Mutating a nanobody against a Parcubacteria Nudix hydrolase domain protein

The target was a Nudix hydrolase domain-containing protein from the Parcubacteria group: MSLRHAAAIIIRDQKVLLIKRSDQEDSEPNKWCAPNETLKEGERPADGVVRGVKEELAMRFTIEKQLLDHAYQEHTTFVFVGTADGDIVPALDEVSEYGWFSYGDAKQLVFAYDYDKVIENLHTLGLIEN

The starting nanobody, numbered sequentially rather than by an antibody scheme, was: DVQLQASGGGSVQAGGSLRLSCVASQNISIFLTVGWYRQVPGSQRERVALIFGESTFYAGSVEGRFTISRDNAKNSIYLQMNNLKPEDSAVYYCRAFRRSVYWGQGTQVTVSS

The two are predicted to dock like this:
Amino acid sequence: MSLRHAAAIIIRDQKVLLIKRSDQEDSEPNKWCAPNETLKEGERPADGVVRGVKEELAMRFTIEKQLLDHAYQEHTTFVFVGTADGDIVPALDEVSEYGWFSYGDAKQLVFAYDYDKVIENLHTLGLIEN
Amino acid sequence: DVQLQASGGGSVQAGGSLRLSCVASQNISIFLTVGWYRQVPGSQRERVALIFGESTFYAGSVEGRFTISRDNAKNSIYLQMNNLKPEDSAVYYCRAFRRSVYWGQGTQVTVSS
């Protein structure tokens, strides 16, 4: 049981990349979140987020800055903002849909794991806009 | 608390240049983001340019023409606006964020054809 996760905030043209969890997921199916990965035992969060983006989206994530940790129940997600290279190739057993969302469009989504709070923080920072 | 004073607006013909300045009452290096926004009457304020860490972000309509910068020694944030167009006419506001959002009072830019 891992309580540590890492998430990638990928910004392009004032929009953030969000993924929709597969209907086959055991937890929070069909809900939206940022790309994220459960950390392996002893794995540094920065390494885990790069690995997760590569495995789930086939992209190379380059970290610019770490944001405040995101808490959900007893889980902690280490949140990183950066850029990603490559075309999106989603791992379809985990990701059923993806898109680039403005703040206004993202507010209409149903989020897993309180990721709506992450979205609000991105807007307050000025990273995404309506 | 933090105060921001924006200046450098004015009237200019299309194709001209202006440089906006925003002076902060505190060291600007403490902010997580600093940026410039603009507003035309009847519209919402829109982001023009933002500095976050080593990254800069621009609205698509100004990319390649506007440059945001900062000078920590002068506690100042700048917006260099080149090749101005009539659609760039607006009130320009500087913005800074750390734990709260701080806005400057705005400076009018008017671009005539």
């Amino acid at each position: 049981m891992s309580l540590r996760h890492a998430a990638a905030i990928i910004i392009r043209d004032q929009k953030v990349l969000l993924i929709k969890r597969s209907d086959q997921e055991d937890s929070e199916p069909n809900k939206w979140c940022a790309p994220n990965e459960t950390l392996k035992e002893g794995e540094r969060p920065a390494d885990g987020v790069v690995r997760g983006v590569k495995e789930e989206l086939a992209m190379r994530f380059t970290i610019e800055k770490q944001l405040l940790d995101h808490a959900y129940q007893e889980h902690t997600t280490f949140v990183f903002v950066g850029t990603a290279d490559g075309d999106i190739v989603p791992a379809l057993d985990e990701v059923s849909e993806y898109g680039w969302f403005s703040y206004g469009d993202a507010k209409q989504l149903v989020f897993a794991y309180d990721y709506d709070k992450v979205i609000e923080n991105l807007h307050t920072l000025g990273l995404i806009e309506n | 608390d933090v105060q921001l004073q924006a200046s450098g607006g004015g009237s200019v013909q299309a194709g001209g240049s202006l440089r906006l300045s925003c002076v902060a009452s505190q060291n600007i290096s403490i902010f997580l983001t600093v940026g410039w926004y603009r507003q035309v009457p009847g519209s919402q304020r829109e982001r023009v340019a933002l500095i976050f860490g080593e990254s800069t972000f621009y609205a698509g309509s100004v990319e390649g023409r506007f440059t945001i910068s900062r000078d920590n020694a002068k506690n100042s944030i700048y917006l260099q606006m080149n090749n101005l167009k009539p659609e760039d006419s607006a009130v320009y506001y500087c913005r800074a964020f750390r734990r709260s959002v701080y806005w400057g009072q705005g400076t009018q830019v008017t671009v005539s054809s």

All structures and binding outcomes here were computed predictions, and none was measured.

With L32Y/G53R/F97Q in place, the binder was predicted to bind worse than the starting design, which remained the reference. Originally, L32 in CDR1 and F97 in CDR3 both rested against target L125, F97 also met target T124, and G53 in CDR2 grazed target E64. The mutant could not be placed reliably, so its contacts were unknown. Polar glutamine may have covered the target's leucine poorly, but no mutation was isolated.

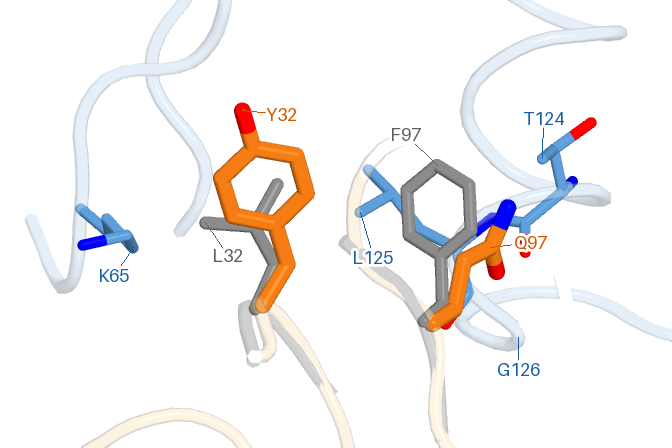
F97Q and L32Y overlaid on the reference pose near target K65, T124, L125 and G126, with old side chains gray, new ones orange and target residues blue. These views use one predicted model apiece and draw its polar contacts as dashes; the text follows the consensus of the predictions, so the two can differ.

My read on L32R/R95G was a probable loss in predicted affinity. A charged side chain replaced the leucine against target L125, and glycine removed the arginine that hydrogen-bonded to the backbone of target T124. No dependable complex emerged, and either change could have been responsible.

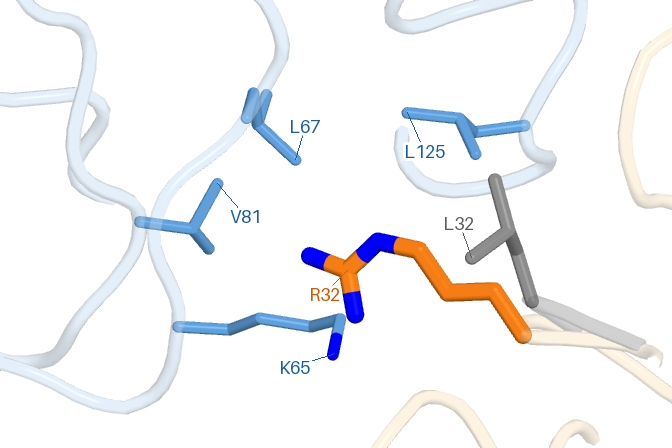
L32R superimposed on the reference pose, with target K65, L67, V81 and L125.

The T33A/F52V/F57Y mutant was expected to bind less avidly than the reference. Binder T33 had hydrogen-bonded to the backbone of target L125, F52 had lain across target K65, L67, V81 and L127, and F57 had touched target I11 and L127. The new arrangement was uncertain, though losing the threonine hydroxyl and shrinking position 52 were both plausible costs.

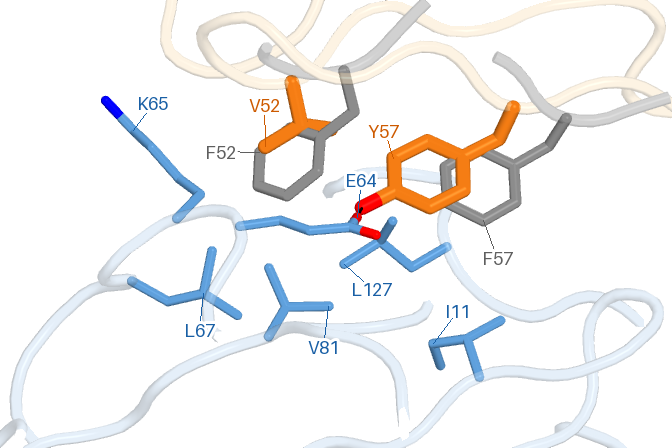
F52V and F57Y with target I11, E64, K65, L67, V81 and L127.

What F52L/S55A did to predicted binding was strengthen it, and this mutant became the reference. Binder L52 kept target K65 and L127 while giving up L67 and V81, and A55 sat against target E64 as serine had. Touching more residues was evidently no guarantee of a better design. Leucine may have fitted more comfortably, or alanine may have suited a spot where serine made no hydrogen bond to the target.

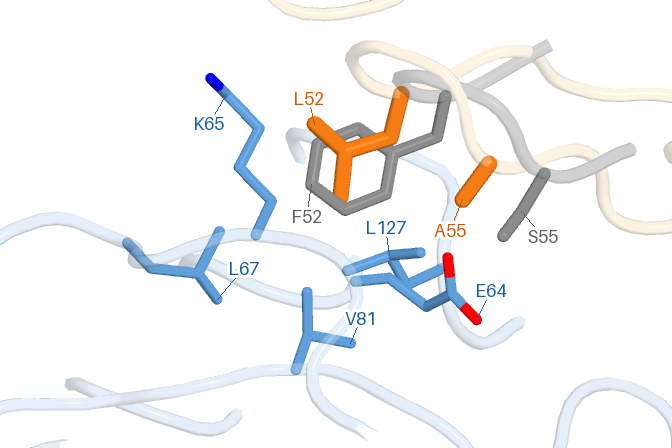
F52L and S55A beside target E64, K65, L67, V81 and L127.

With L52Q/A55N in place, modelled binding was far worse. The reference had L52 against target K65 and L127 and A55 against target E64, whereas the mutant had no trustworthy placement. Both mutations introduced amides, which are costly to bury without hydrogen-bond partners, and that may explain the drop.

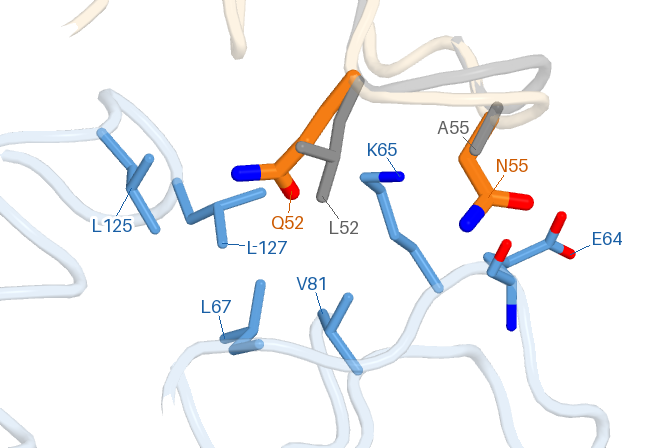
L52Q and A55N laid over the reference pose near target E64, K65 and L127.

For G53W/R95G, I read the prediction as a large loss in affinity. Binder G53 had only brushed target K65, and R95 had bonded to the backbone of target T124. The mutant's contacts were unresolved. Tryptophan may have crowded the loop, and R95G had now featured in two losses, though never alone.

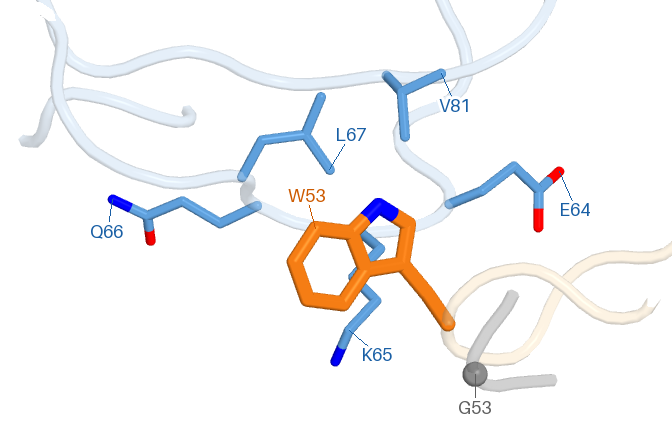
G53W on the reference pose, with target E64, K65, Q66, L67 and V81.

The T33I/F97Y mutant was predicted to hold the target less tightly than the reference. Isoleucine kept threonine's branched shape but lacked the hydroxyl that presumably bonded to the backbone of target L125. Tyrosine preserved the ring that had covered target T124 and L125. That made T33I my main suspect, with no reliable structure to confirm it.

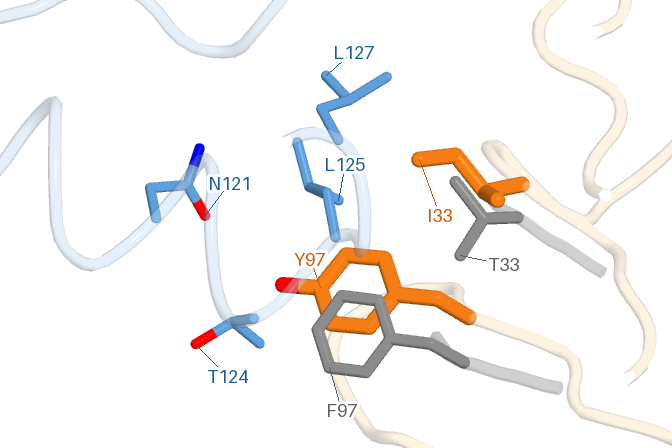
F97Y and T33I with target N121, T124, L125 and L127.

The computed effect of L32E/F97Y was to strengthen binding greatly, and both mutations were carried forward. Binder E32 still lay against target L125, and Y97 still covered target T124 and L125, so the contacts did not explain the gain. Possibly both residues kept carbon against the target while offering polar tips to water. The result showed that tyrosine could be accommodated at 97, without revealing which mutation helped.

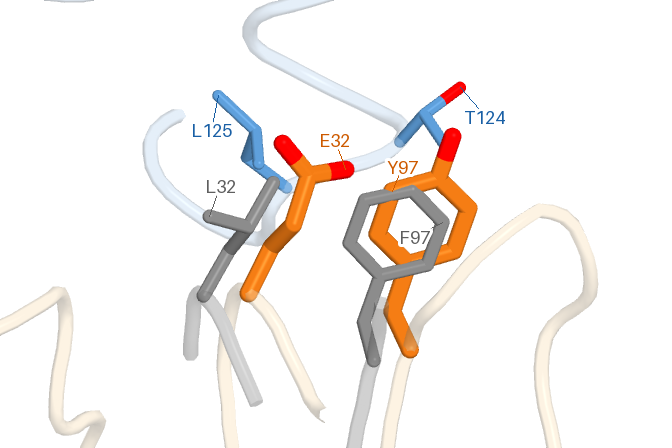
F97Y and L32E beside target T124 and L125.

With F57Y alone in place, the binder was predicted to bind better and became the new reference. The ring stayed on target L127, and the tyrosine gained a hydrogen bond to target E64, presumably through its hydroxyl. That apparently outweighed the loss of a hydrogen bond between binder R47 and the backbone of target L127. It also suggested that F57Y had not been the problem in T33A/F52V/F57Y, although the background differed.

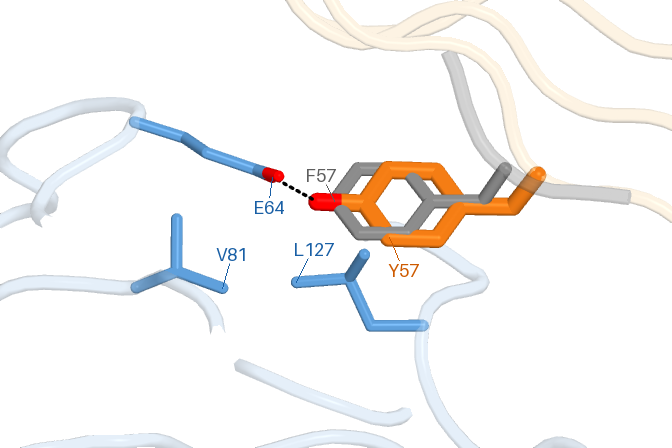
F57Y with target E64, V81 and L127.

My read on A55P/Y97M was a steep fall in predicted affinity. Binder A55 had been only lightly touching target E64, while Y97 had rested on target T124 and L125. No convincing binding mode was found for the mutant. Proline could have distorted CDR2, and flexible methionine could have been a poor substitute for a flat ring.

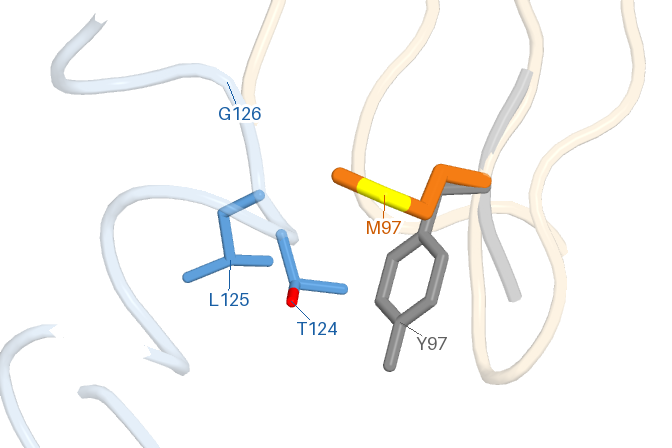
Y97M overlaid on the reference pose near target T124, L125 and G126.

The L52A mutant was expected to bind far less avidly than the reference. Its placement was uncertain, but a methyl group could hardly have spanned target K65 and L127 as leucine had. As a single mutation, this was the clearest sign that position 52 needed hydrophobic bulk.

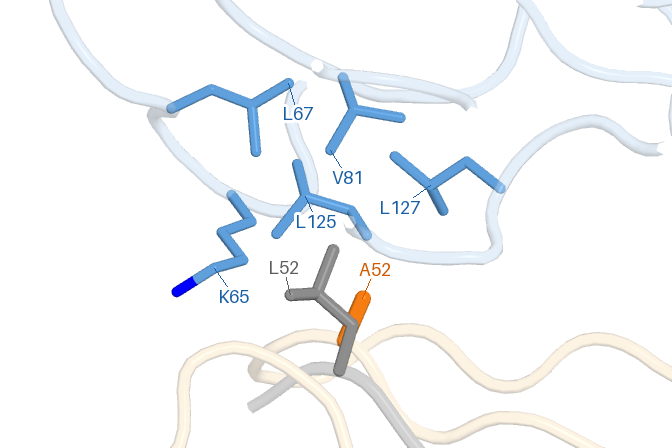
L52A among target K65, L67, V81, L125 and L127.

What L50V/L52A/Y57S did to modelled binding was weaken it severely. All three original side chains had touched target L127, with L50 also meeting target G126 and Y57 bonding to target E64. Shrinking them probably stripped away that hydrophobic cover, though the new contacts could not be established. L52A had been very damaging alone, so little could be concluded about the other two.

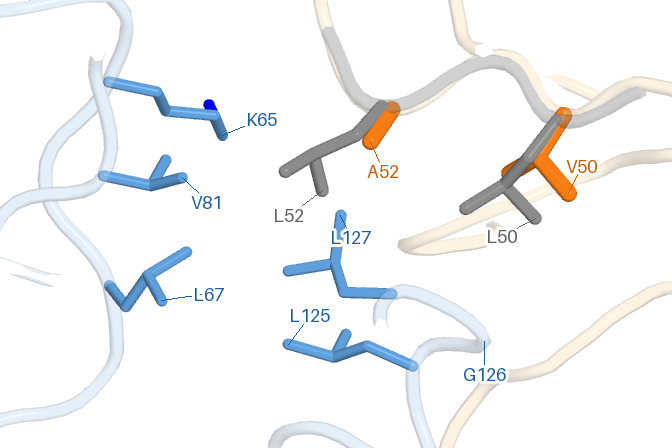
L52A and L50V placed on the reference pose near target K65, G126 and L127.

With I28T/R99D/V101I in place, predicted binding improved, and all three mutations joined the reference. Binder positions 28 and 99 made no consistent target contact before or after, and the new I101 merely grazed target T124. Binder R47 regained its hydrogen bond to the backbone of target L127. An indirect effect on loop shape or charge was possible, but contacts at the mutated sites explained little.

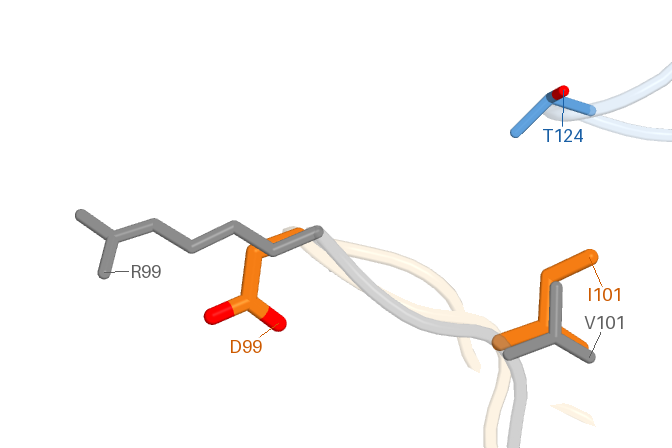
V101I and R99D with target T124.

For Y97K, my read was a large loss in computed affinity. Lysine still reached target T124 but lost the contact that tyrosine had made with target L125. This single change suggested that covering the target's leucine was a major job of position 97, better done by a broad ring than by a slender, charged chain.

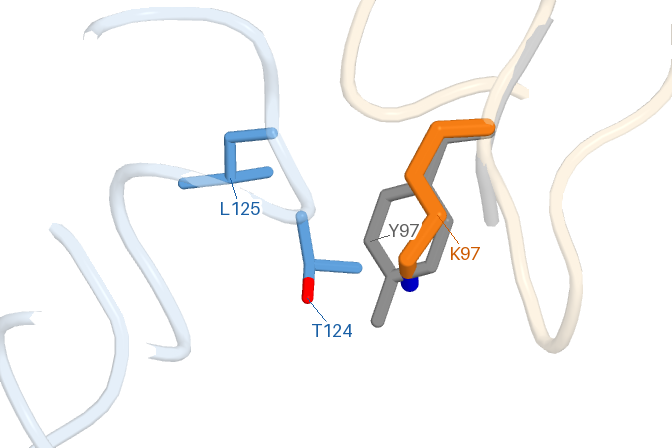
Y97K beside target T124 and L125.

The E32P/L52F mutant was predicted to bind much more weakly than the reference. Proline only skimmed target L125, where glutamate had packed, while F52 recovered target L67 and V81 alongside K65 and L127. Once again the wider reach of phenylalanine came with the poorer design, though proline may also have disturbed CDR1.

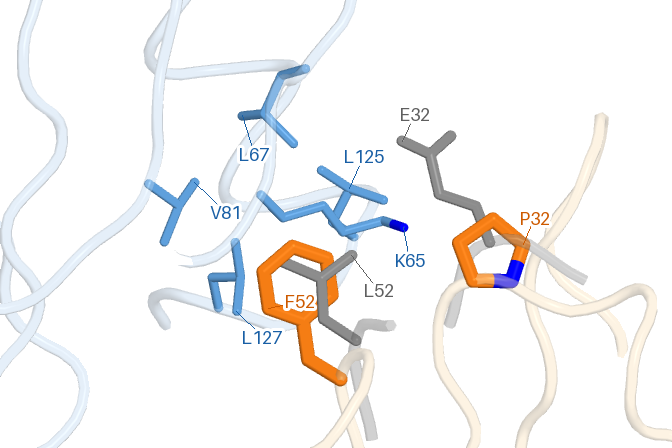
L52F and E32P with target K65, L67, V81, L125 and L127.

The best design overall, predicted to bind far better than the start and with a confidently modelled interface, carried I28T/L32E/F52L/S55A/F57Y/F97Y/R99D/V101I: DVQLQASGGGSVQAGGSLRLSCVASQNTSIFETVGWYRQVPGSQRERVALILGEATYYAGSVEGRFTISRDNAKNSIYLQMNNLKPEDSAVYYCRAYRDSIYWGQGTQVTVSS

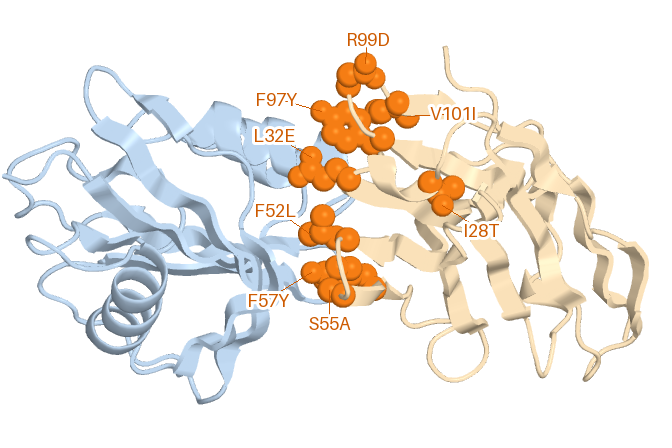
The whole final complex, with the target pale blue, the binder pale orange and side chains that differ from the start as orange spheres.

The predictions favored a binder that covered target L125 and L127 with nonpolar surface and placed hydrogen bonds around them. At target L127, that meant binder L50, a medium-sized hydrophobic leucine at 52, and a tyrosine at 57 that also bonded to target E64, with a small alanine nearby at 55. At target L125, it meant an aromatic ring at binder 97 and threonine at 33, with E32 and Y97 favored as a pair.

The favored designs also kept hydrogen bonds from binder T33, R47 and R95 to the target backbone along T124 to L127, and from binder Y37 to target E129, although none of these was tested alone. The clearest things to avoid were alanine at 52 and lysine at 97. Proline at 32 or 55, amides at 52 and 55, bulky residues at 53, and replacement of T33 or R95 were also disfavored, but only in combination with other mutations.